# Designing a minibinder for the ribosomal subunit interface protein

The target is the ribosomal subunit interface protein of *Saccharophagus degradans*.

Target sequence: MIVSIAFRDSAEDAALRYTVAAECMSFARVNDTITRIEVAFRQSDIAPTQIAHCHIAIYLSNQTKVDCSAQHCSEEAAFYLAVEYALNKLFRLQTVKKRTRNGVKSLA

Starting binder sequence: SFEASLARLREGARADPSPEFRRMADLYVRMARRRARGEADEDDDEEEYIFFRLFFRIRRRWRHENPEHLPILDALV

Predicted structure:
């Protein structure tokens, strides 16, 4: 599994990079078909205060891609909100596959 | 081993007596016992989802409040 982390419109934050990498490694335990995770941070210019944006892209071995984004007052908070969205999408994908497979067999 | 994981969970419960940690620990034990009996199935997905939501939330909190205890969580996954 490959993890890439980018700070596109903000200064590099080594402590946050370390935290993000550690949390992304735990995703391998959530789903062992994950091949790559991309995390990107951006600043938003929408408000008079600085708003952080985090985008997470998760690539599966079957070429499925899960994308999610979150905004918050800090990059760390935006990241963790995006993690919650990513978890939800990953488990919904797994549930849909199981229901579809079982539904086909059960529709007799 | 499962016994080592139970010891880790007891250690964690002493460090964090919150209902949130207790719920995560209960889910861990239920999932591990079901897997050991060979009864794990598709209905486990909801419990596993809730476990990981709690895991990441607790890990974030411990990172800020009790970072010396993080290895307890890391040993669970």
């Amino acid at each position: 599994m490959i993890v890439s982390i980018a700070f596109r419109d903000s200064a590099e934050d080594a402590a946050l990079r370390y935290t993000v990498a550690a949390e992304c490694m735990s995703f391998a335990r959530v789903n062992d078909t994950i091949t790559r995770i991309e995390v990107a941070f951006r600043q938003s210019d929408i408000a008079p205060t600085q708003i952080a944006h985090c985008h997470i892209a998760i690539y599966l071995s079957n070429q499925t891609k899960v994308d999610c984004s979150a905004q918050h007052c800090s990059e760390e908070a935006a990241f963790y909100l995006a993690v919650e969205y990513a978890l939800n999408k990953l488990f919904r994908l797994q549930t849909v596959k199981k229901r579809t497979r079982n539904g086909v067999k059960s529709l007799a | 081993s499962f016994e080592a994981s139970l010891a880790r969970l007891r250690e964690g419960a002493r460090a964090d007596p919150s209902p949130e940690f207790r719920r995560m620990a209960d889910l861990y034990v239920r999932m591990a016992r079901r897997r050991a009996r060979g009864e794990a199935d598709e209905d486990d997905d909801e419990e596993e989802y809730i476990f990981f939501r709690l895991f990441f939330r607790i890990r974030r909190r411990w990172r800020h409040e009790n970072p010396e205890h993080l290895p307890i969580l890391d040993a669970l996954v």

All structures and binding effects here are computed predictions, not measurements.

## Design 1

Is changing the binder's Glu42 to Gln, Glu48 to Ile, Tyr49 to Asn and Arg60 to Phe favourable or unfavourable for predicted binding?

Highly unfavourable, so the starting sequence remains the working design. There, Glu48 lies against target Phe91 and Arg60 against target Tyr80, while Glu42 has no lasting contact. Tyr49 covers the target's Leu87, Asn88 and Phe91 and hydrogen-bonds to Asn88. The variant cannot be placed reliably on the target. Losing the tyrosine ring may contribute, but the changes are not separated.

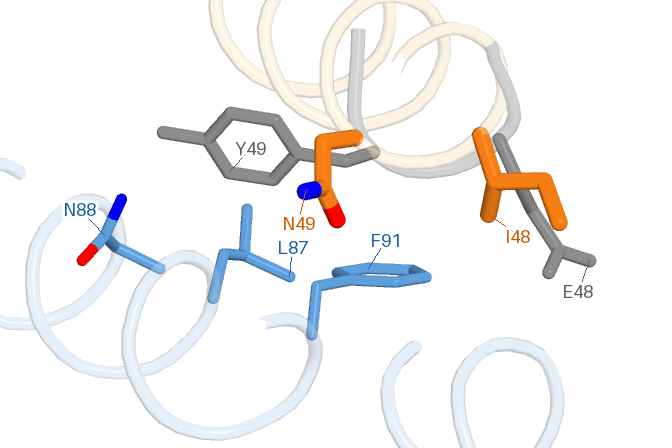
Tyr49 to Asn and Glu48 to Ile, overlaid on the earlier pose, with old side chains gray, new ones orange and target Leu87, Asn88 and Phe91 blue. Here and below, any dashes link polar atoms that lie close in one sampled model; the discussion ignores those that don't recur across predictions.

## Design 2

What is changing binder Phe56 to Tyr predicted to do to binding?

It is predicted to impair binding severely and is dropped. Phe56 sits among the target's Glu23, Ser26, Phe27, Val83 and Leu87, whereas tyrosine gives no convincing bound structure. The only addition is a hydroxyl, which suggests that this partly hydrophobic site lacks the room or the hydrogen-bond partner for it.

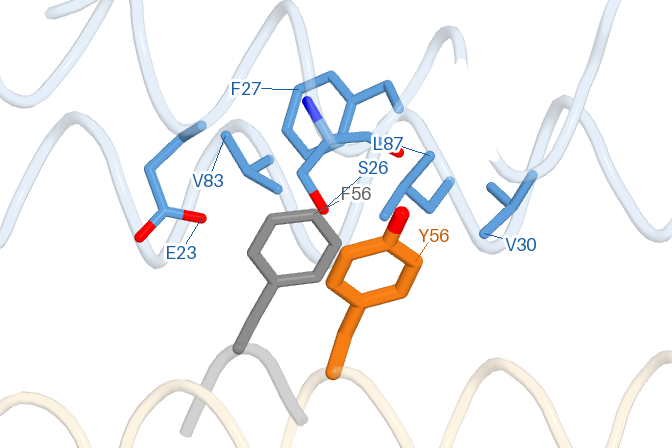
Phe56 to Tyr among target Glu23, Ser26, Phe27, Val30, Val83 and Leu87.

## Design 3

With Arg60 changed to His, is the binder expected to bind worse than the working design?

No, it is expected to bind far better, and it becomes the working design. Both side chains rest against target Tyr80, so the contacts alone do not explain the gain. A compact ring may fit against tyrosine at less cost than a long, flexible, charged arginine.

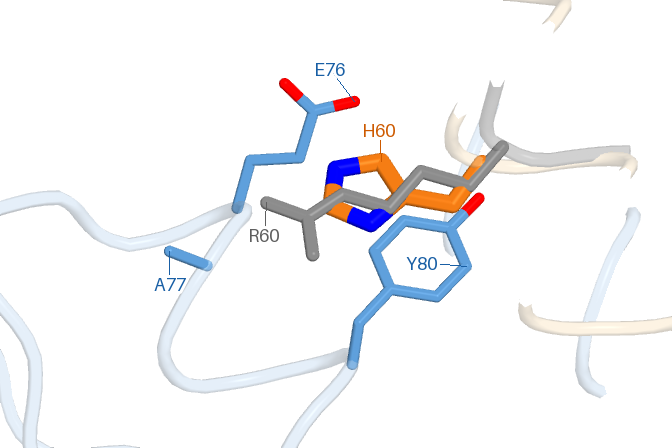
Arg60 to His beside target Glu76, Ala77 and Tyr80.

## Design 4

Which word fits predicted binding after changing binder Phe52 to Thr: stronger or weaker?

Weaker, by a wide margin, so Phe52 stays. Phenylalanine touches the target's Arg29, Val30 and Leu87, and threonine keeps only Val30 and Leu87. Elsewhere, binder Phe56 loses target Ser26, while binder Glu46 gains target Phe91. A small, polar side chain probably covers this hydrophobic patch poorly.

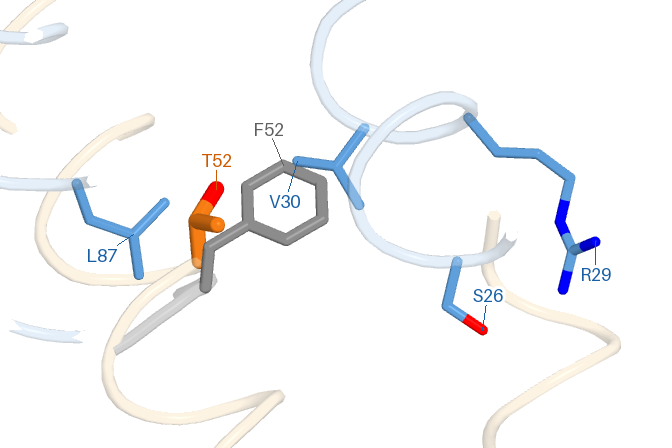
Phe52 to Thr near target Ser26, Arg29, Val30 and Leu87.

## Design 5

Is changing binder Phe56 to Leu favourable or unfavourable for modelled binding?

Very unfavourable, and the change is discarded. The ring's contacts, including target Phe27, Val83 and Leu87, give way to an uncertain placement. Leucine is also hydrophobic, so the site seems to need the size and flat shape of phenylalanine as well.

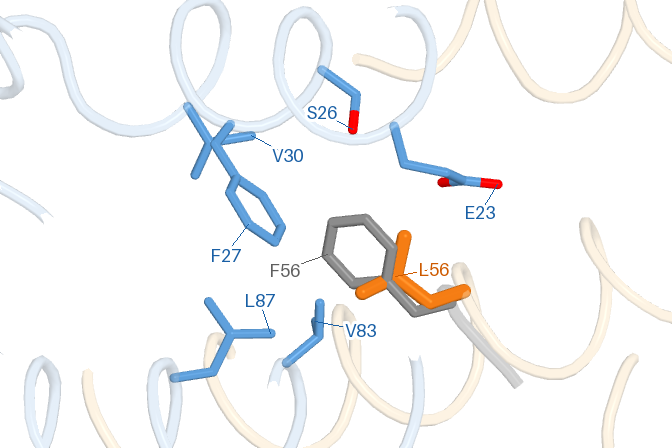
Phe56 to Leu among target Glu23, Ser26, Phe27, Val30, Val83 and Leu87.

## Design 6

How does changing the binder's Glu42 to Met, Glu46 to Gln, Glu48 to Arg and Phe52 to Tyr affect predicted binding?

Predicted binding falls sharply, and none of these is kept. In the working design, Glu42 hydrogen-bonds to target Asn102, Glu46 has no regular partner, Glu48 grazes target Arg29 and Gln94, and Phe52 covers target Arg29, Val30 and Leu87. No dependable complex emerges afterwards. A hydroxyl on the hydrophobic patch or a positive charge near target Arg29 could be responsible, but neither is tested alone.

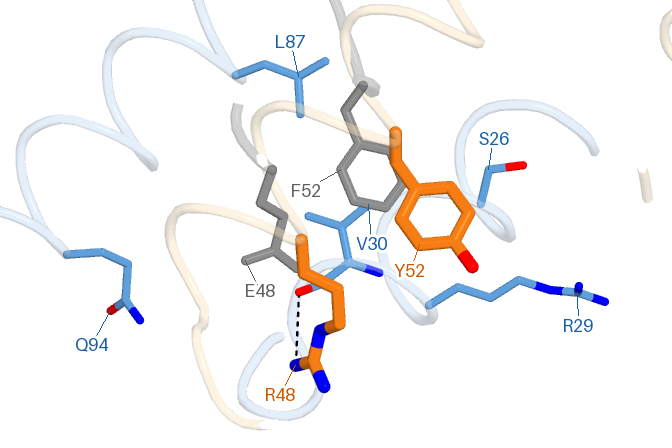
Phe52 to Tyr and Glu48 to Arg near target Ser26, Arg29, Val30, Leu87 and Gln94.

## Design 7

Should we expect changing binder Asp41 to Gln to weaken binding?

No, predicted binding is about the same, and the working design stands. Asp41 lies in a loop and only brushes target Lys98, and glutamine finds no lasting partner. Binder Tyr49 also loses its hydrogen bond to target Asn88, which suggests that neither interaction is essential.

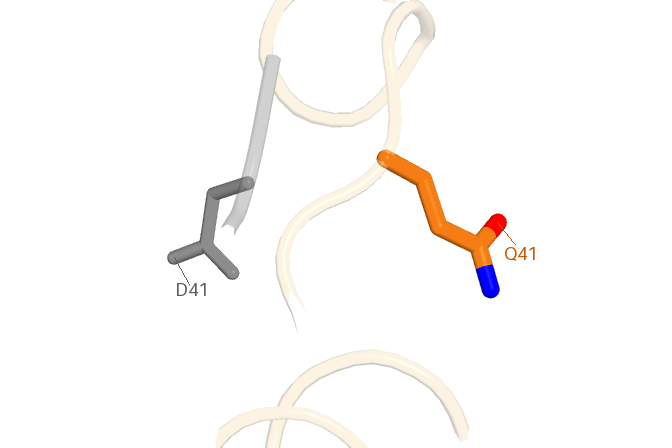
Asp41 to Gln, with the old binder overlaid on the new pose and no target residue close enough to draw.

## Design 8

Is predicted binding stronger or weaker after changing the binder's Glu42 to Arg, Phe56 to Leu, Arg59 to Phe and Arg63 to Glu?

Much weaker, so the set is rejected. Beforehand, Arg59 and Arg63 form salt bridges with target Glu23, Glu42 bonds to target Asn102, and Phe56 occupies its site by target Phe27. The variant has no trustworthy pose. Glu63 could repel target Glu23, but Leu56 already causes a large loss alone, so the cost of the other changes is unknown.

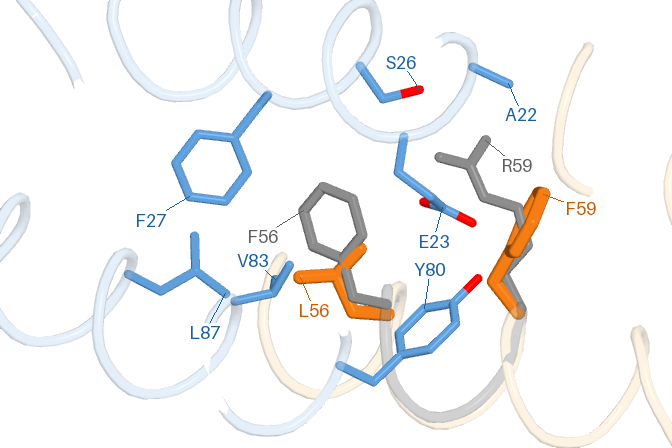
Phe56 to Leu and Arg59 to Phe, overlaid on the earlier pose near target Glu23, Ser26, Phe27, Val83 and Leu87.

## Design 9

Is changing binder Arg57 to Lys favourable or unfavourable for computed binding?

Neither; it looks neutral, and Arg57 stays. Arginine forms a salt bridge with target Glu84, while lysine keeps the charge without holding a contact. That bridge seems to contribute little, as is common for ion pairs that compete with water.

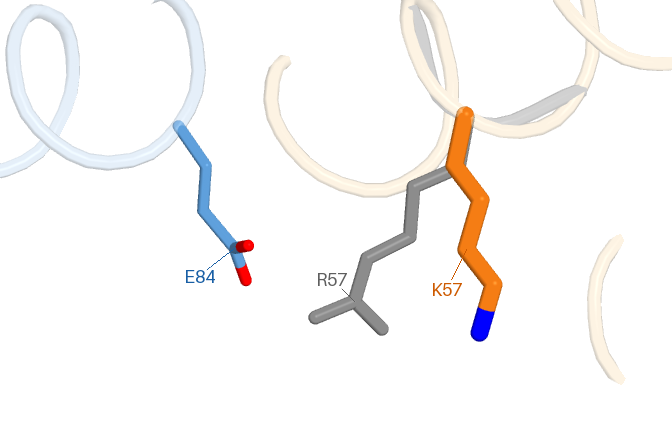
Arg57 to Lys beside target Glu84.

## Design 10

What happens to predicted binding on changing the binder's Asp45 to Met, Glu46 to Met, Arg57 to Lys and His64 to Met?

It is greatly impaired, and the working design is unchanged. Asp45 pairs with target Lys98, Arg57 pairs with target Glu84, and His64 hydrogen-bonds to target Glu76, while Glu46 has no fixed partner. The variant's placement is too uncertain to assign contacts. Lys57 is neutral alone, so suspicion falls on the methionines, though on no particular one.

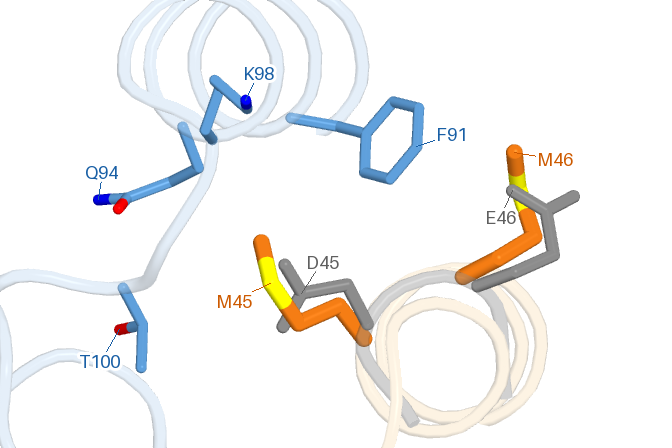
Asp45 to Met and Glu46 to Met near target Phe91, Gln94, Lys98 and Thr100.

## Design 11

Is changing the binder's Glu46 to Val, Arg59 to Glu, His60 to Phe and Arg63 to Phe expected to worsen binding?

Yes, by a large amount, and these changes are left behind. Glu46 has no persistent contact to lose, but His60 rests on target Tyr80 and both arginines pair with target Glu23. No reliable complex results. Removing those salt bridges while placing a negative charge near Glu23 is a plausible cause, although it is not isolated.

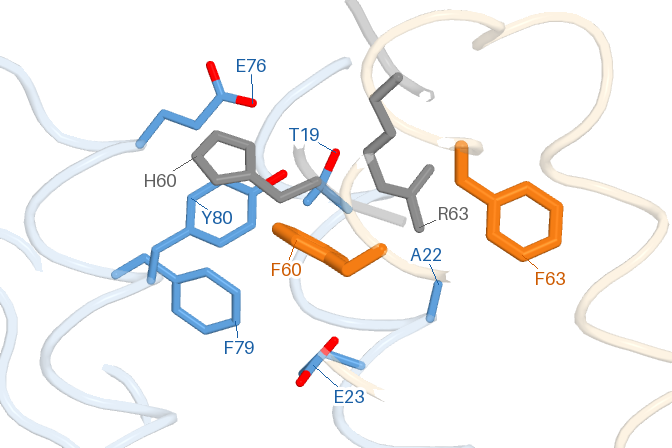
His60 to Phe and Arg63 to Phe near target Thr19, Glu23, Glu76 and Tyr80.

## Design 12

Stronger or weaker: what is the binding prediction for changing binder His64 to Tyr?

Weaker, so His64 stays. Tyrosine preserves the hydrogen bond to target Glu76 and also presses against that residue. The contacts do not account for the loss, and they show that extra contact need not improve a design.

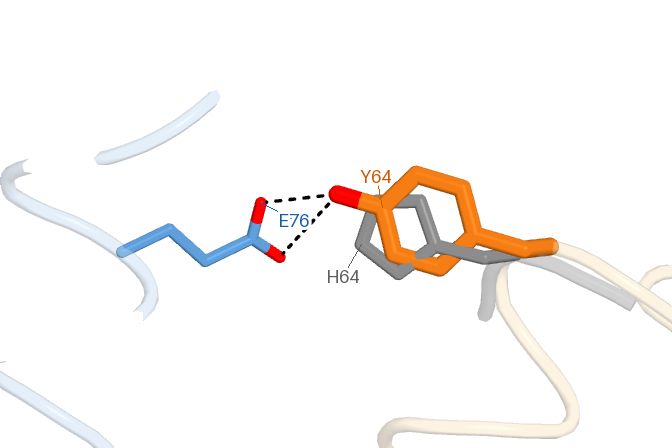
His64 to Tyr beside target Glu76.

## Design 13

Does changing binder Phe56 to Met favour or disfavour predicted binding?

It strongly disfavours it, and Phe56 is retained. Phenylalanine nestles against target Phe27, Val83 and their neighbours, but methionine yields no well-defined complex. Taken with tyrosine and leucine, this points to a site that prefers a rigid, unsubstituted aromatic ring.

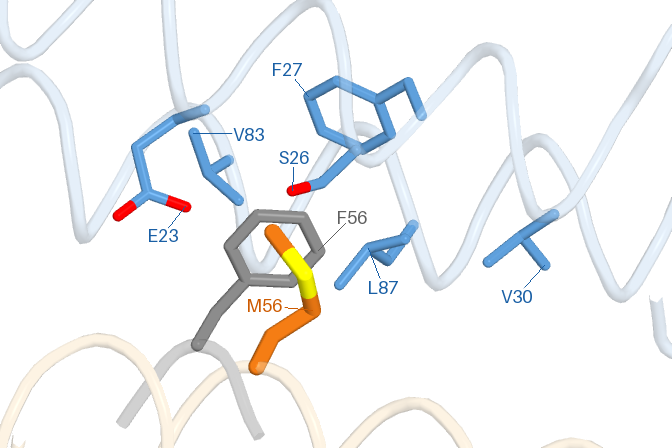
Phe56 to Met among target Glu23, Ser26, Phe27, Val30, Val83 and Leu87.

## Design 14

What does changing the binder's Tyr49 to Phe, Arg57 to Ile, Arg59 to Lys and His60 to Ile do to modelled binding?

Modelled binding suffers badly, so nothing carries forward. In the working design, Tyr49 hydrogen-bonds to target Asn88, Arg57 pairs with target Glu84, Arg59 engages target Glu23 and Ser26, and His60 meets target Tyr80. The variant cannot be positioned with confidence. The isoleucines are the least conservative changes, but the blame cannot be assigned.

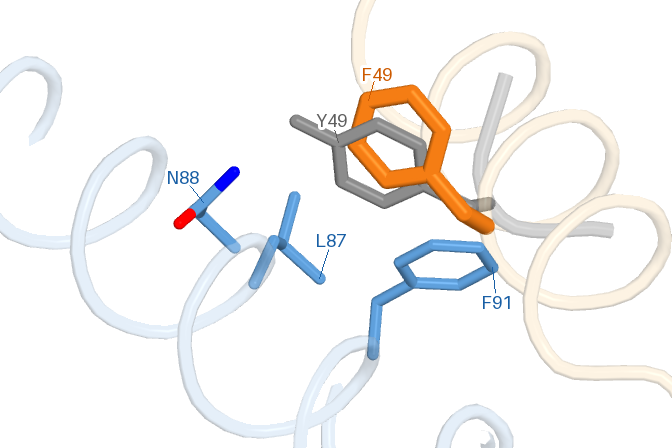
Tyr49 to Phe, overlaid on the earlier pose beside target Leu87, Asn88 and Phe91.

## Design 15

With Arg57 changed to Tyr, is the binder predicted to bind worse than the working design?

Yes, far worse, and the change is dropped. Arginine bridges to target Glu84, while tyrosine leaves the binding mode unresolved. Lysine loses that bridge harmlessly, so the trouble more likely comes from the bulky ring or the missing positive charge.

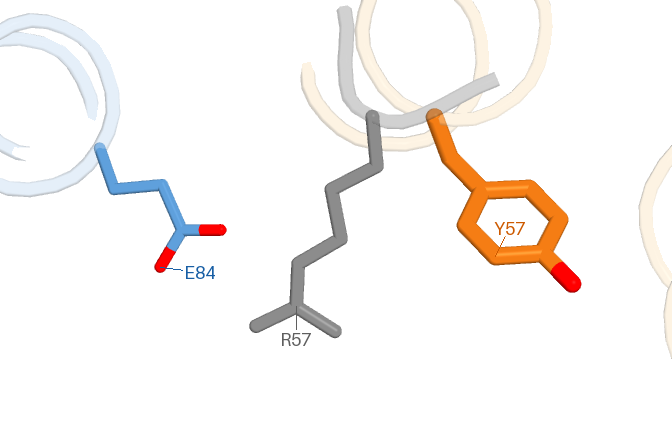
Arg57 to Tyr, overlaid on the earlier pose beside target Glu84.

## Design 16

Which word fits predicted binding after changing binder Asp45 to Val: stronger or weaker?

Stronger, and Val45 joins His60 in the working design. Aspartate lies against target Lys98 and forms a salt bridge with it. Valine gives up the bridge, still touches Lys98 and adds target Phe91. Covering that aromatic surface appears to be worth more than the ion pair.

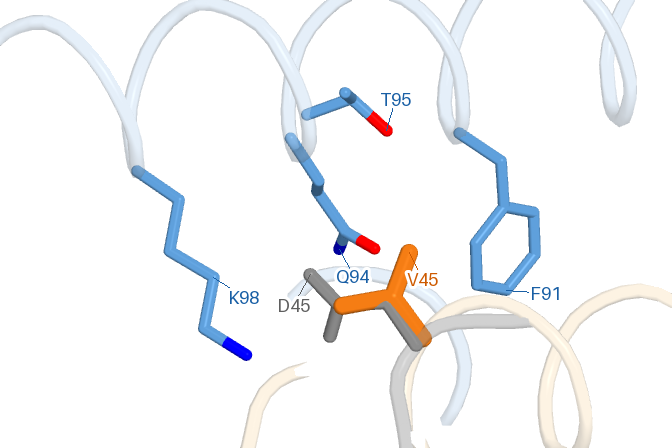
Asp45 to Val near target Phe91, Gln94, Thr95 and Lys98.

## Design 17

Is changing binder Phe52 to His favourable or unfavourable for predicted binding?

Strongly unfavourable, so it is not kept. Phe52 now reaches the target's Arg29, Val30, Leu87 and Phe91, whereas histidine retains only Arg29 and Val30. The smaller, more polar ring seems less able to span the hydrophobic surface between these target helices.

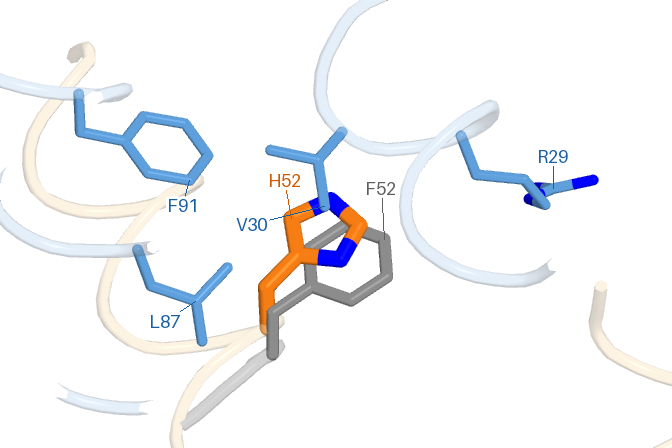
Phe52 to His near target Arg29, Val30, Leu87 and Phe91.

## Design 18

How does changing binder Phe52 to Val affect computed binding?

Computed binding drops steeply, and Phe52 stays again. Where phenylalanine stretches from target Val30 to Leu87 and Phe91, valine gives no credible bound arrangement. Alongside threonine and histidine, this suggests that the position needs reach as well as hydrophobicity.

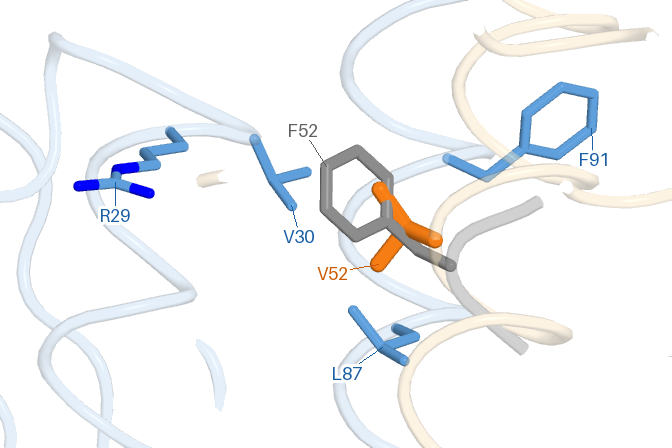
Phe52 to Val near target Arg29, Val30, Leu87 and Phe91.

## Design 19

Should we expect worse binding after changing the binder's Arg8 to Leu, Glu48 to Leu, Ile50 to Glu and Arg59 to Lys?

No, it is predicted to bind better, and all four changes enter the working design. Positions 8 and 50 hold no target contact before or after. Glu48 lies against target Phe91, whereas Leu48 only skims target Val30. Lys59 keeps the salt bridge to target Glu23 and lies along that residue, but loses arginine's hydrogen bond to target Ser26.

The binder also shifts on the target. Its Tyr49 leaves target Asn88 and gains target Val30 and Leu90, its Arg53 now hydrogen-bonds to Asn88, and its Val45 leaves target Lys98. The more hydrophobic setting of Tyr49 may explain the gain, but no single change can be credited.

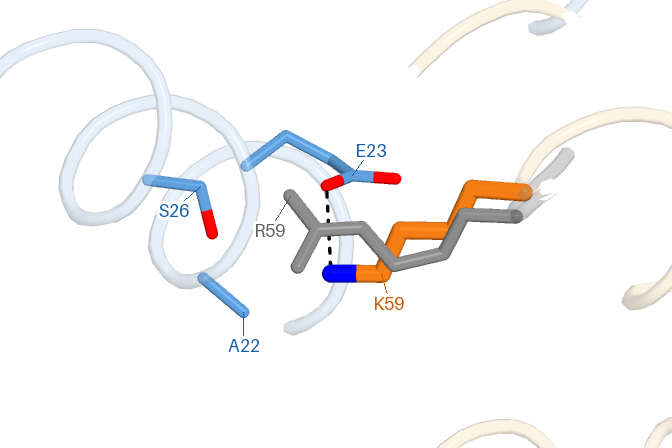
Arg59 to Lys near target Ala22, Glu23 and Ser26.

## What the target wants from a binder

Design 19 is the best overall, with a confidently modelled interface and far better predicted binding than the start. It carries Arg8 to Leu, Asp45 to Val, Glu48 to Leu, Ile50 to Glu, Arg59 to Lys and Arg60 to His.

Final binder sequence: SFEASLALLREGARADPSPEFRRMADLYVRMARRRARGEADEDDVEELYEFFRLFFRIKHRWRHENPEHLPILDALV

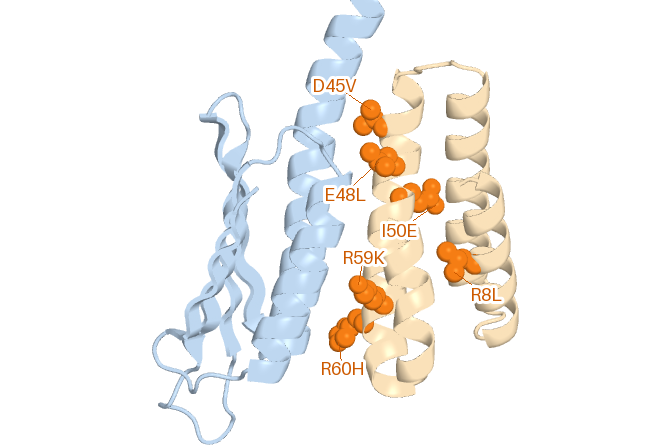
The final complex, with the target pale blue, the binder pale orange and side chains that differ from the start as orange spheres.

The predictions favour an aromatic stripe along the binder's third helix. Phe52 covers target Val30 and Leu87, and Phe56 sits against target Phe27 and Val83. Tyr49 extends the stripe over target Leu90 and Phe91, although it is never changed alone. On either side, the predictions prefer hydrophobic valine to aspartate at 45, beside target Phe91, and compact histidine to arginine at 60, beside target Tyr80.

Around this core, the favoured design keeps positive side chains at 57 and 59, facing target Glu84 and Glu23. Its Arg63 lies against target Thr19 and Tyr80, and its His64 hydrogen-bonds to target Glu76. Some individual salt bridges appear dispensable. The predictions argue against smaller, more flexible or more polar replacements for Phe52 and Phe56, and against tyrosine at 57 or 64. Stripping away the positive charges near target Glu23 also looks risky, though that evidence comes only from combined changes.